Mutational analysis of a nanobody against a Streptococcus sanguinis NTP pyrophosphohydrolase

The target was an NTP pyrophosphohydrolase from Streptococcus sanguinis, possibly a single domain of the protein. The site consisted mainly of strands and loops bearing both hydrophobic and charged side chains.

Target sequence: MTVKLISHTLIEKEGKYLLIKRSKIKRGLPNVYPSYWDIPGGSVEENELPREAALREAMEEVNQKILIDKIIHEDSQFDASKDTVFTRLVYAGRITEQRDIILVP

Starting nanobody sequence: QVQLVESGGGLVQAGGSLRLSCAASGRTFSILIMGWFRQAPGKERDIVAAIFLLVDRTYYADSVKGRFTISRDNAKNTVYLQMNSLKPEDTAVYYCNALAFGPSSSGRYVSWGQGTQVTVSS

Modelled complex:
């Protein structure tokens, strides 16, 4: 049985949270397609610590440098088809350097 | 998979109120965000309000701020949209939406309700 880690960050600035609008064109201007709001994050890579993955994903997905304050949530699920436990770590974080982003209050 | 069932829609005169409910059921997963979207005929589905469950924070579209309130009842796994001071332009099908973690590294369960019609007459 394998355990794989996934890191996410709920990023705050000035009382608002940074979310990703998931759509066909997620790196362009906001589009008119049906979408959903998500938080930044992804798989912890080989030789990478969970906090490092959270920082990397924030830069990759929302172009922000962040400071991680604490872990606020854990969620683990077993996928029998892959004989794998997926564990998600959700951090609370703050922006340390302003970049162009879409903020959701 | 999370199943969402909306209720509470109907016909109401301008200035009136309605309360929409969205009950979540199914396998227990960590739901991150629940919200309401609406779609008027010929238009795209737009966000109305959302609640961020991990931090208990709310978001409202500008067109509904001060008139609509999103809330939750943790004991019933239910999210509500209280709609006051309704206007004809609020007429739409209202959809409940939930984002939950799935079992894989990229997995997300995005669930939508069937929709409930809200009609505001002048």
């Amino acid at each position: 049985m394998t355990v794989k880690l996934i890191s996410h960050t709920l990023i705050e600035k000035e009382g608002k949270y940074l979310l990703i609008k998931r759509s066909k064109i997620k790196r362009g201007l906001p589009n008119v397609y049906p979408s959903y709001w998500d938080i930044p994050g992804g798989s912890v890579e080989e030789n990478e610590l969970p906090r490092e993955a959270a920082l990397r994903e924030a830069m990759e997905e929302v172009n922000q440098k962040i400071l991680i304050d604490k872990i606020i949530h854990e969620d683990s699920q077993f996928d029998a088809s892959k004989d794998t436990v997926f564990t998600r770590l959700v951090y609370a974080g703050r922006i340390t350097e302003q970049r162009d982003i879409i903020l959701v209050p | 998979q999370v199943q969402l069932v909306e209720s509470g829609g109907g016909l109401v005169q301008a200035g009136g109120s309605l309360r929409l409910s969205c009950a979540a059921s199914g396998r227990t997963f960590s739901i991150l965000i629940m919200g309401w979207f609406r779609q008027a005929p010929g238009k795209e589905r737009d966000i109305v309000a959302a609640i961020f469950l991990l931090v208990d924070r709310t978001y409202y579209a500008d067109s509904v701020k001060g008139r609509f309130t999103i809330s939750r009842d943790n004991a019933k796994n239910t999210v509500y949209l209280q709609m006051n001071s309704l206007k004809p332009e609020d007429t739409a099908v209202y959809y409940c939406n939930a984002l939950a973690f799935g079992p894989s590294s990229s997995g997300r369960y995005v669930s939508w309700g069937q929709g409930t019609q809200v009609t505001v007459s002048s």

All structures and binding outcomes were predictions, with no affinity measurements behind them. Numbering ran sequentially along each chain and followed no antibody scheme. Each step mutated the binder and was compared with the reference, the best design up to that point.

Step 1. Ser30→Arg + Phe52→Val. In CDR1, Ser30 had hydrogen-bonded to target His73 and Asp75; in CDR2, Phe52 had rested on target Leu19. Once both mutations were introduced, the predicted interaction persisted essentially unaltered, and the reference was kept. Arg30 only grazed its neighbours, while Val52 contacted target Leu10 and Leu19. Either the changes offset each other or neither mattered much.

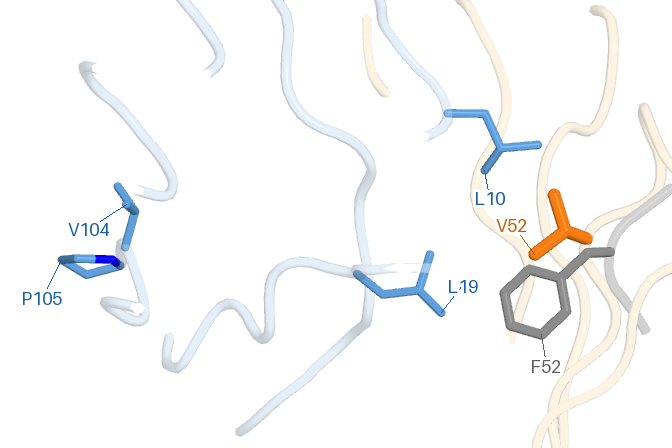
Phe52→Val near target Leu10 and Leu19, with the old side chain gray, the new one orange and target residues blue. These views use one predicted model apiece and draw its polar contacts as dashes; the text follows the consensus of the predictions, so the two can differ.

Step 2. Gly102→Lys + Ser106→Pro. In CDR3, the Gly102 backbone had hydrogen-bonded to target Arg88, which Ser106 only brushed. The mutations boosted predicted affinity, and this variant became the reference. Lys102 kept the backbone bond, Pro106 settled against target Ile6 and Gly42, and binder Arg108 reached target His8. Proline restricts backbone motion and may have held the loop in a suitable shape.

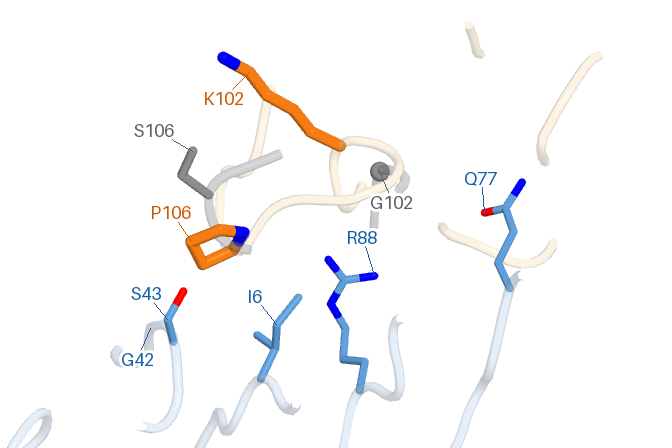
Gly102→Lys + Ser106→Pro with target Ile6, Gly42 and Arg88.

Step 3. Met34→Ile + Arg57→Lys + Val110→Asn. Met34 (CDR1) had made no lasting contact, Arg57 (CDR2) had lain against target Tyr17, and Val110 (CDR3) against target Tyr36. Carrying these mutations, the binder was predicted to be much stronger, and it became the reference. Ile34 stayed off the target and Lys57 remained on Tyr17. Asn110 kept Tyr36 and hydrogen-bonded to the target Trp37 backbone, which valine's side chain cannot do. That bond plausibly contributed, although it was not isolated.

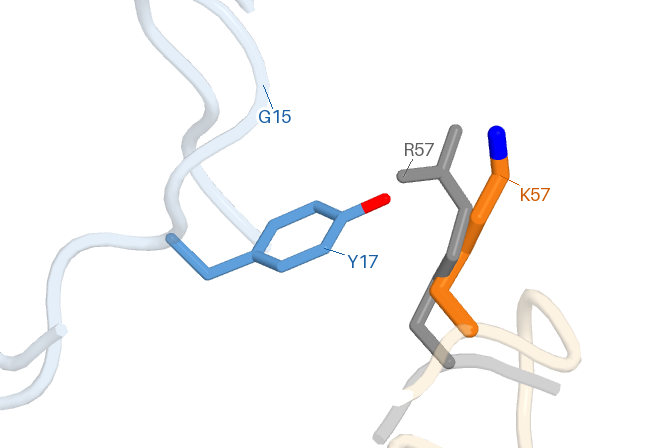
Arg57→Lys beside target Gly15 and Tyr17.

Step 4. Lys57→Arg + Asn110→Thr. Lys57 had contacted target Tyr17, and Asn110 had engaged target Tyr36 and the Trp37 backbone. Predicted target engagement was greatly reduced relative to the reference. Arg57 still met Tyr17, but Thr110 made no persistent contact. Threonine, though polar, may have been too short to replace the amide.

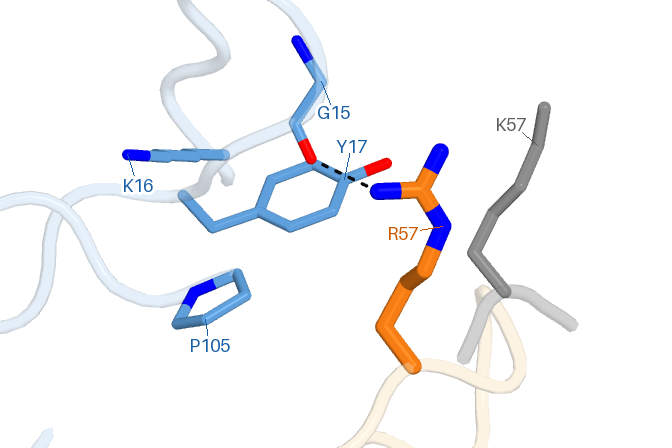
Lys57→Arg near target Lys16 and Tyr17.

Step 5. Phe101→Tyr + Pro106→Ser. In CDR3, Phe101 had nestled against target His8, Arg88 and Val90, and Pro106 against Ile6 and Gly42. With both introduced, the modelled interaction weakened. Tyr101 hydrogen-bonded to target Asp75 and kept Arg88 but left His8 and Val90; Ser106 retained proline's contacts. The new bond apparently did not repay the lost packing or added loop flexibility.

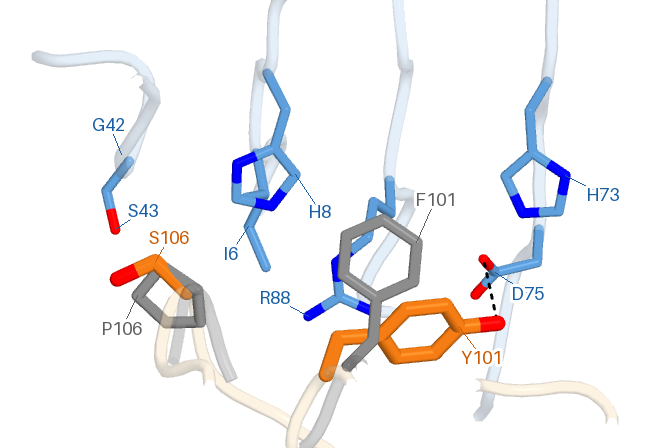
Phe101→Tyr + Pro106→Ser with target Ile6, His8, Asp75 and Arg88.

Step 6. Phe52→Arg + Phe101→Glu + Pro106→Phe. Phe52 had covered target Leu10, Tyr17 and Leu19; Phe101 had met His8, Arg88 and Val90; Pro106 had met Ile6 and Gly42. The mutations severely compromised predicted affinity. The complex could not be modelled reliably, so new contacts were unknown. Charges placed against hydrophobic surfaces were a plausible cause, as was bulk at position 106.

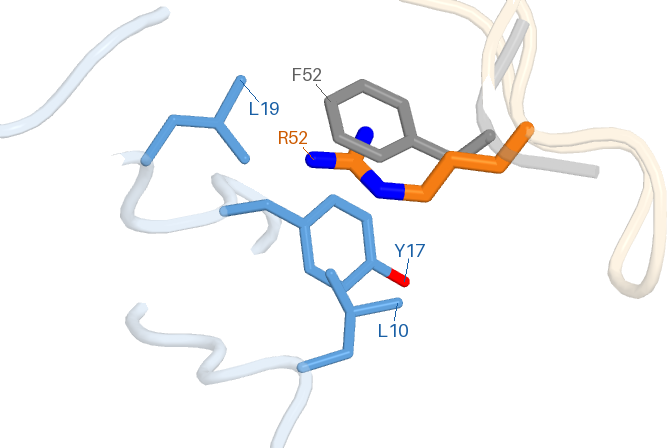
Phe52→Arg, with the variant laid onto the reference pose, near target Leu10, Tyr17 and Leu19.

Step 7. Phe101→Tyr + Arg108→Ala. Phe101 had occupied the target's His8, Arg88 and Val90 patch. Arg108 (CDR3), despite nearby target Arg22, had formed a salt bridge with Asp38, touched His8 and hydrogen-bonded to the Ile39 and Gly41 backbones. This variant was probably a far weaker binder than the reference. Tyr101 again lost Val90, and Ala108 scarcely reached Asp38. Removing arginine's polar network likely accounted for part of the decline.

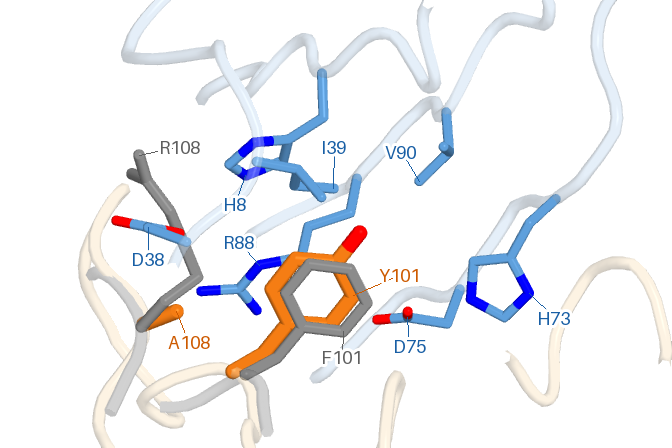
Phe101→Tyr + Arg108→Ala with target His8, Asp38, Ile39, Arg88 and Val90.

Step 8. Lys57→Ile + Phe101→Gly + Tyr109→Ile. Lys57 had rested on target Tyr17 and Phe101 on His8, Arg88 and Val90, while Tyr109 (CDR3) had no regular partner. Computed engagement fell far below that of the reference. Ile57 kept Tyr17, but neither Gly101 nor Ile109 held the target. The pose shifted and binder Asn110 lost its hydrogen bond, suggesting that the Phe101 ring helped seat the loop.

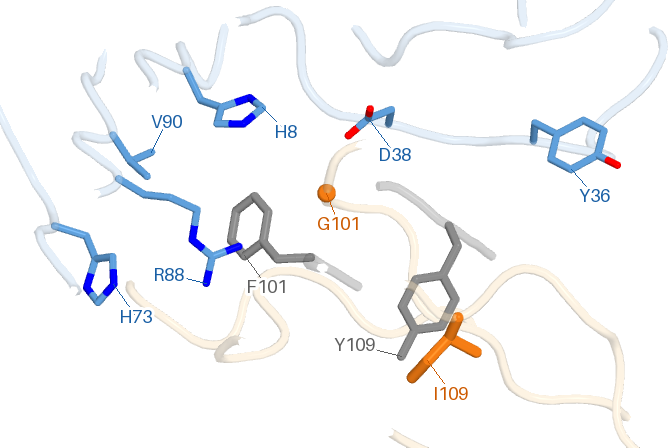
Phe101→Gly + Tyr109→Ile with target His8, Tyr36, Arg88 and Val90.

Step 9. Arg27→Asn + Pro103→Gln + Asn110→Met. Arg27 (CDR1) and Pro103 (CDR3) had skimmed target Gln77, and Asn110 had engaged Tyr36 and the Trp37 backbone. Once these were introduced, the predicted interaction weakened. Asn27 lost contact, Gln103 leaned on Gln77, and Met110 lay against Tyr36 and Trp37 without the hydrogen bond. Nonpolar contact at position 110 seemed an incomplete substitute for it.

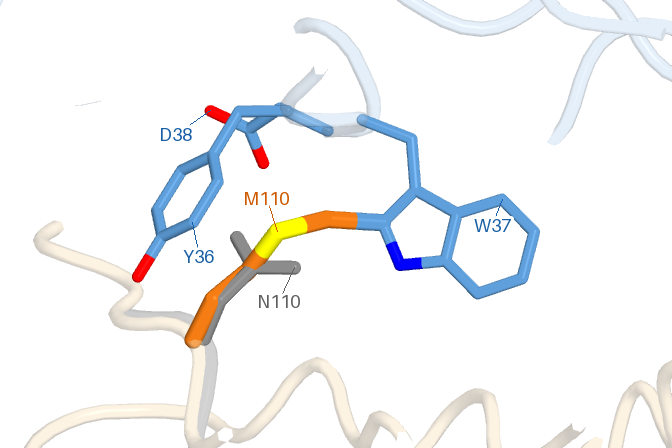
Asn110→Met beside target Tyr36, Trp37 and Asp38.

Step 10. Pro106→Ser + Asn110→Val. Pro106 had contacted target Ile6 and Gly42, and Asn110 target Tyr36 and Trp37. These reversions sharply compromised predicted affinity. The binder adopted a different pose, with Ser106 grazing target Asp79 and Lys82 and Val110 disengaged. Proline and asparagine may together have fixed the placement of CDR3.

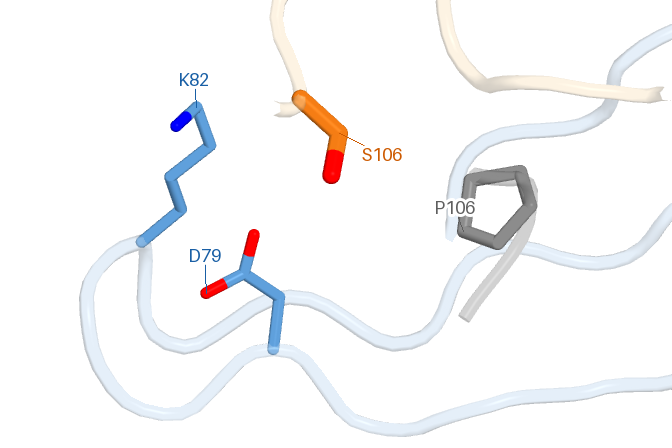
Pro106→Ser, with the old binder laid onto the new pose, near target Asp79 and Lys82.

Step 11. Lys102→Gly + Pro106→Ser. The Lys102 backbone had bonded to target Arg88, and Pro106 had sat on Ile6 and Gly42. Carrying both reversions, the binder was probably weaker than the reference. Gly102 barely reached Arg88, and Ser106 had no stable contact. This mirrored step 2 and suggested a benefit from a less flexible loop, without separating the two positions.

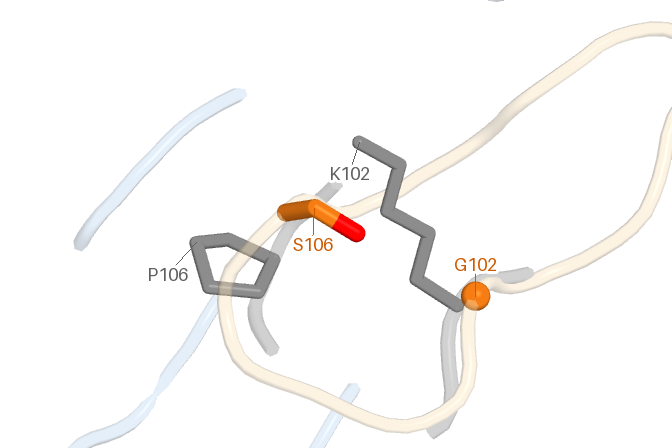
Lys102→Gly + Pro106→Ser, with the old binder laid onto the new pose and no target residue close enough to be drawn.

Step 12. Arg27→Met + Phe101→Leu + Pro106→Thr. Arg27 had brushed target Gln77, Phe101 had met His8, Arg88 and Val90, and Pro106 had met Ile6 and Gly42. Predicted engagement was much reduced relative to the reference. Met27 remained marginal, Leu101 kept only Arg88, and Thr106 touched Ile6 and Ser43. Hydrophobicity alone appeared insufficient at position 101, where a flat ring may fit better.

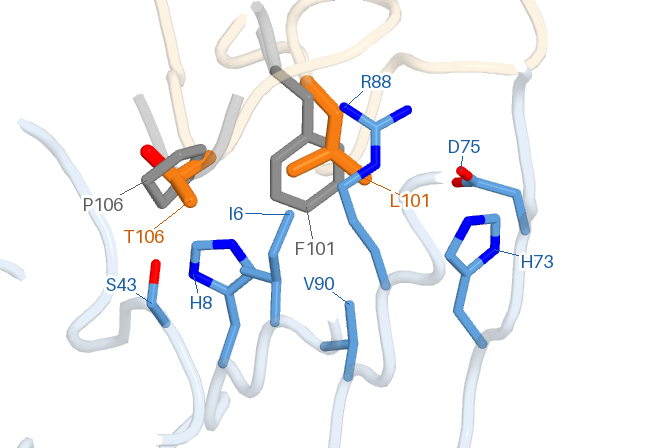
Phe101→Leu + Pro106→Thr with target Ile6, His8, Ser43, Arg88 and Val90.

Step 13. Leu54→Pro + Tyr59→Ser. In CDR2, Leu54 had contacted target Ile72, His73 and Val90, and Tyr59 target Pro105. With these mutations in place, the modelled interaction weakened. Pro54 lost Val90, Ser59 merely skimmed target Gly15 and Lys16, and binder Ile33 and Phe52 left target Leu19. A new salt bridge from binder Glu44 to target Lys21 apparently did not offset the disturbed hydrophobic packing.

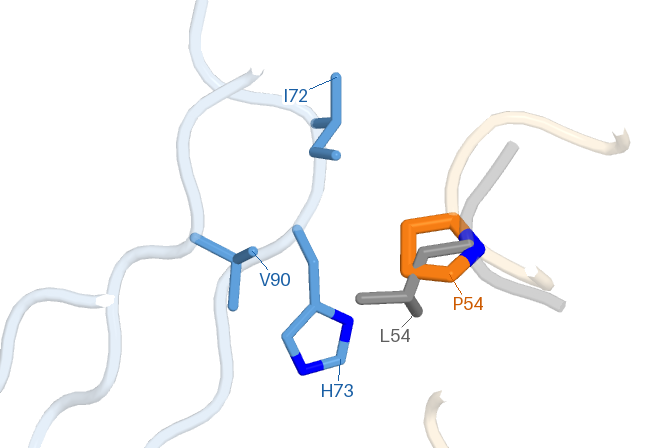
Leu54→Pro with target Ile72, His73 and Val90.

Step 14. Leu32→Ile + Ser104→Phe. Leu32 (CDR1) had touched target Ile39; Ser104 (CDR3) had lain against target Asp79 and Phe86, its backbone bonded to Gln77. The mutations boosted predicted affinity, and the variant became the reference. Ile32 kept Ile39, while Phe104 preserved serine's contacts and also packed against Gln77 and Phe78. Binder Ile33, Ile47 and Ala50 gained contact with target Trp37, although Tyr59 left target Pro105. The added ring probably helped by burying more surface.

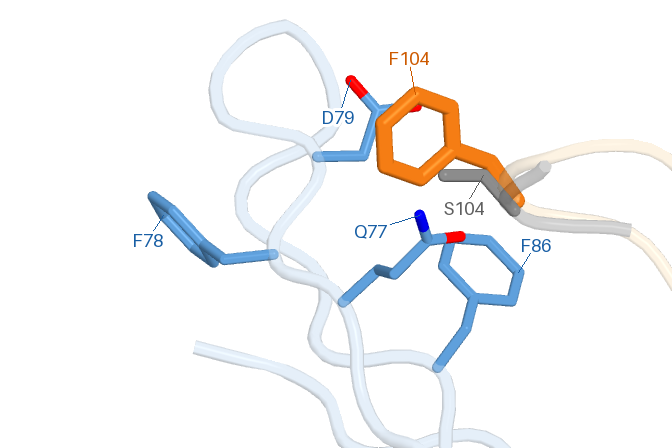
Ser104→Phe with target Gln77, Phe78, Asp79 and Phe86.

Step 15. Val55→Leu + Lys102→Arg. Val55 (CDR2) had fitted against target Leu10, Tyr17 and Ile72, and the Lys102 backbone had bonded to Arg88. So mutated, the binder was probably far weaker than the reference. Both replacements kept these contacts, leaving the decline unexplained locally. Elsewhere, binder Asn97 and Phe104 lost hydrogen bonds to target Trp37 and Gln77, and Pro106 left Gly42, perhaps because the larger side chains displaced the loops.

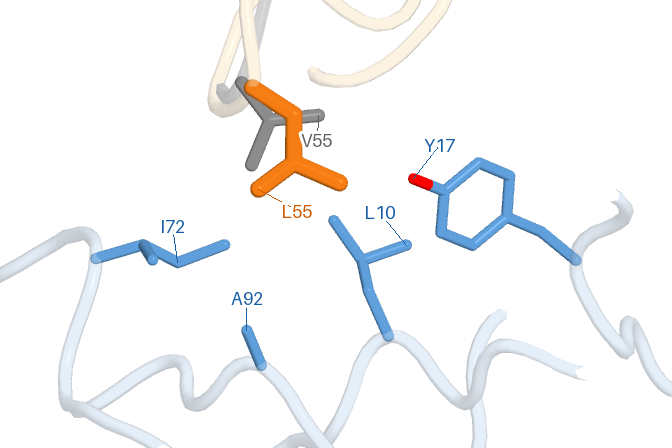
Val55→Leu with target Leu10, Tyr17 and Ile72.

Step 16. Leu99→Thr + Ser105→Leu. In CDR3, Leu99 had packed against target Trp37 and Asp38, and the backbone of binder Ser105 had bonded to target Arg88. Computed engagement was greatly reduced relative to the reference. Thr99 stayed on Trp37 and bonded to its backbone but lost Asp38; Leu105 kept the Arg88 bond. Binder Asn97, Phe104 and Arg108 lost hydrogen bonds, suggesting a wider disturbance of CDR3.

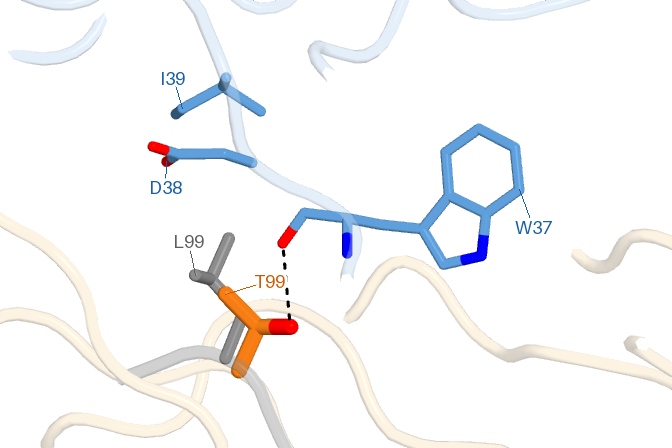
Leu99→Thr with target Trp37, Asp38 and Ile39.

The best design was that of step 14, carrying Leu32→Ile + Met34→Ile + Arg57→Lys + Gly102→Lys + Ser104→Phe + Ser106→Pro + Val110→Asn. It was predicted to bind far better than the starting nanobody, with moderate confidence in its interface.

Final sequence: QVQLVESGGGLVQAGGSLRLSCAASGRTFSIIIIGWFRQAPGKERDIVAAIFLLVDKTYYADSVKGRFTISRDNAKNTVYLQMNSLKPEDTAVYYCNALAFKPFSPGRYNSWGQGTQVTVSS

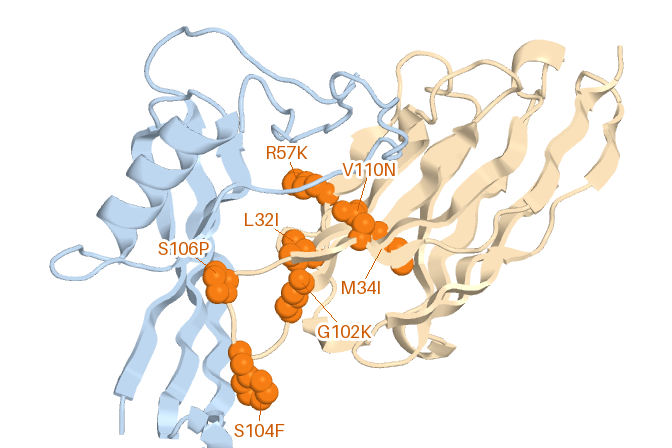
The final complex, with the target pale blue, the binder pale orange and side chains differing from the start as orange spheres.

Because mutations always came in groups, individual preferences remained inferences. In CDR3, the predictions favored Phe101 against target His8, Arg88 and Val90, an aromatic ring at 104 near Phe78 and Phe86, and a rigid proline at 106 on Ile6 and Gly42. Polar anchoring came from Arg108 at target Asp38, Asn110 at the Trp37 backbone, and the binder backbone at 102 and 105 facing Arg88. Hydrophobic Phe52, Leu54 and Val55 covered the target surface around Leu10, Tyr17, Leu19 and Val90, while Leu99 and neighbouring nonpolar residues surrounded target Trp37. The predictions disfavored variants that replaced Phe101, Pro106, Arg108 or Asn110, put charges on hydrophobic patches, shortened residues 54 and 99, or enlarged residues 55 and 105.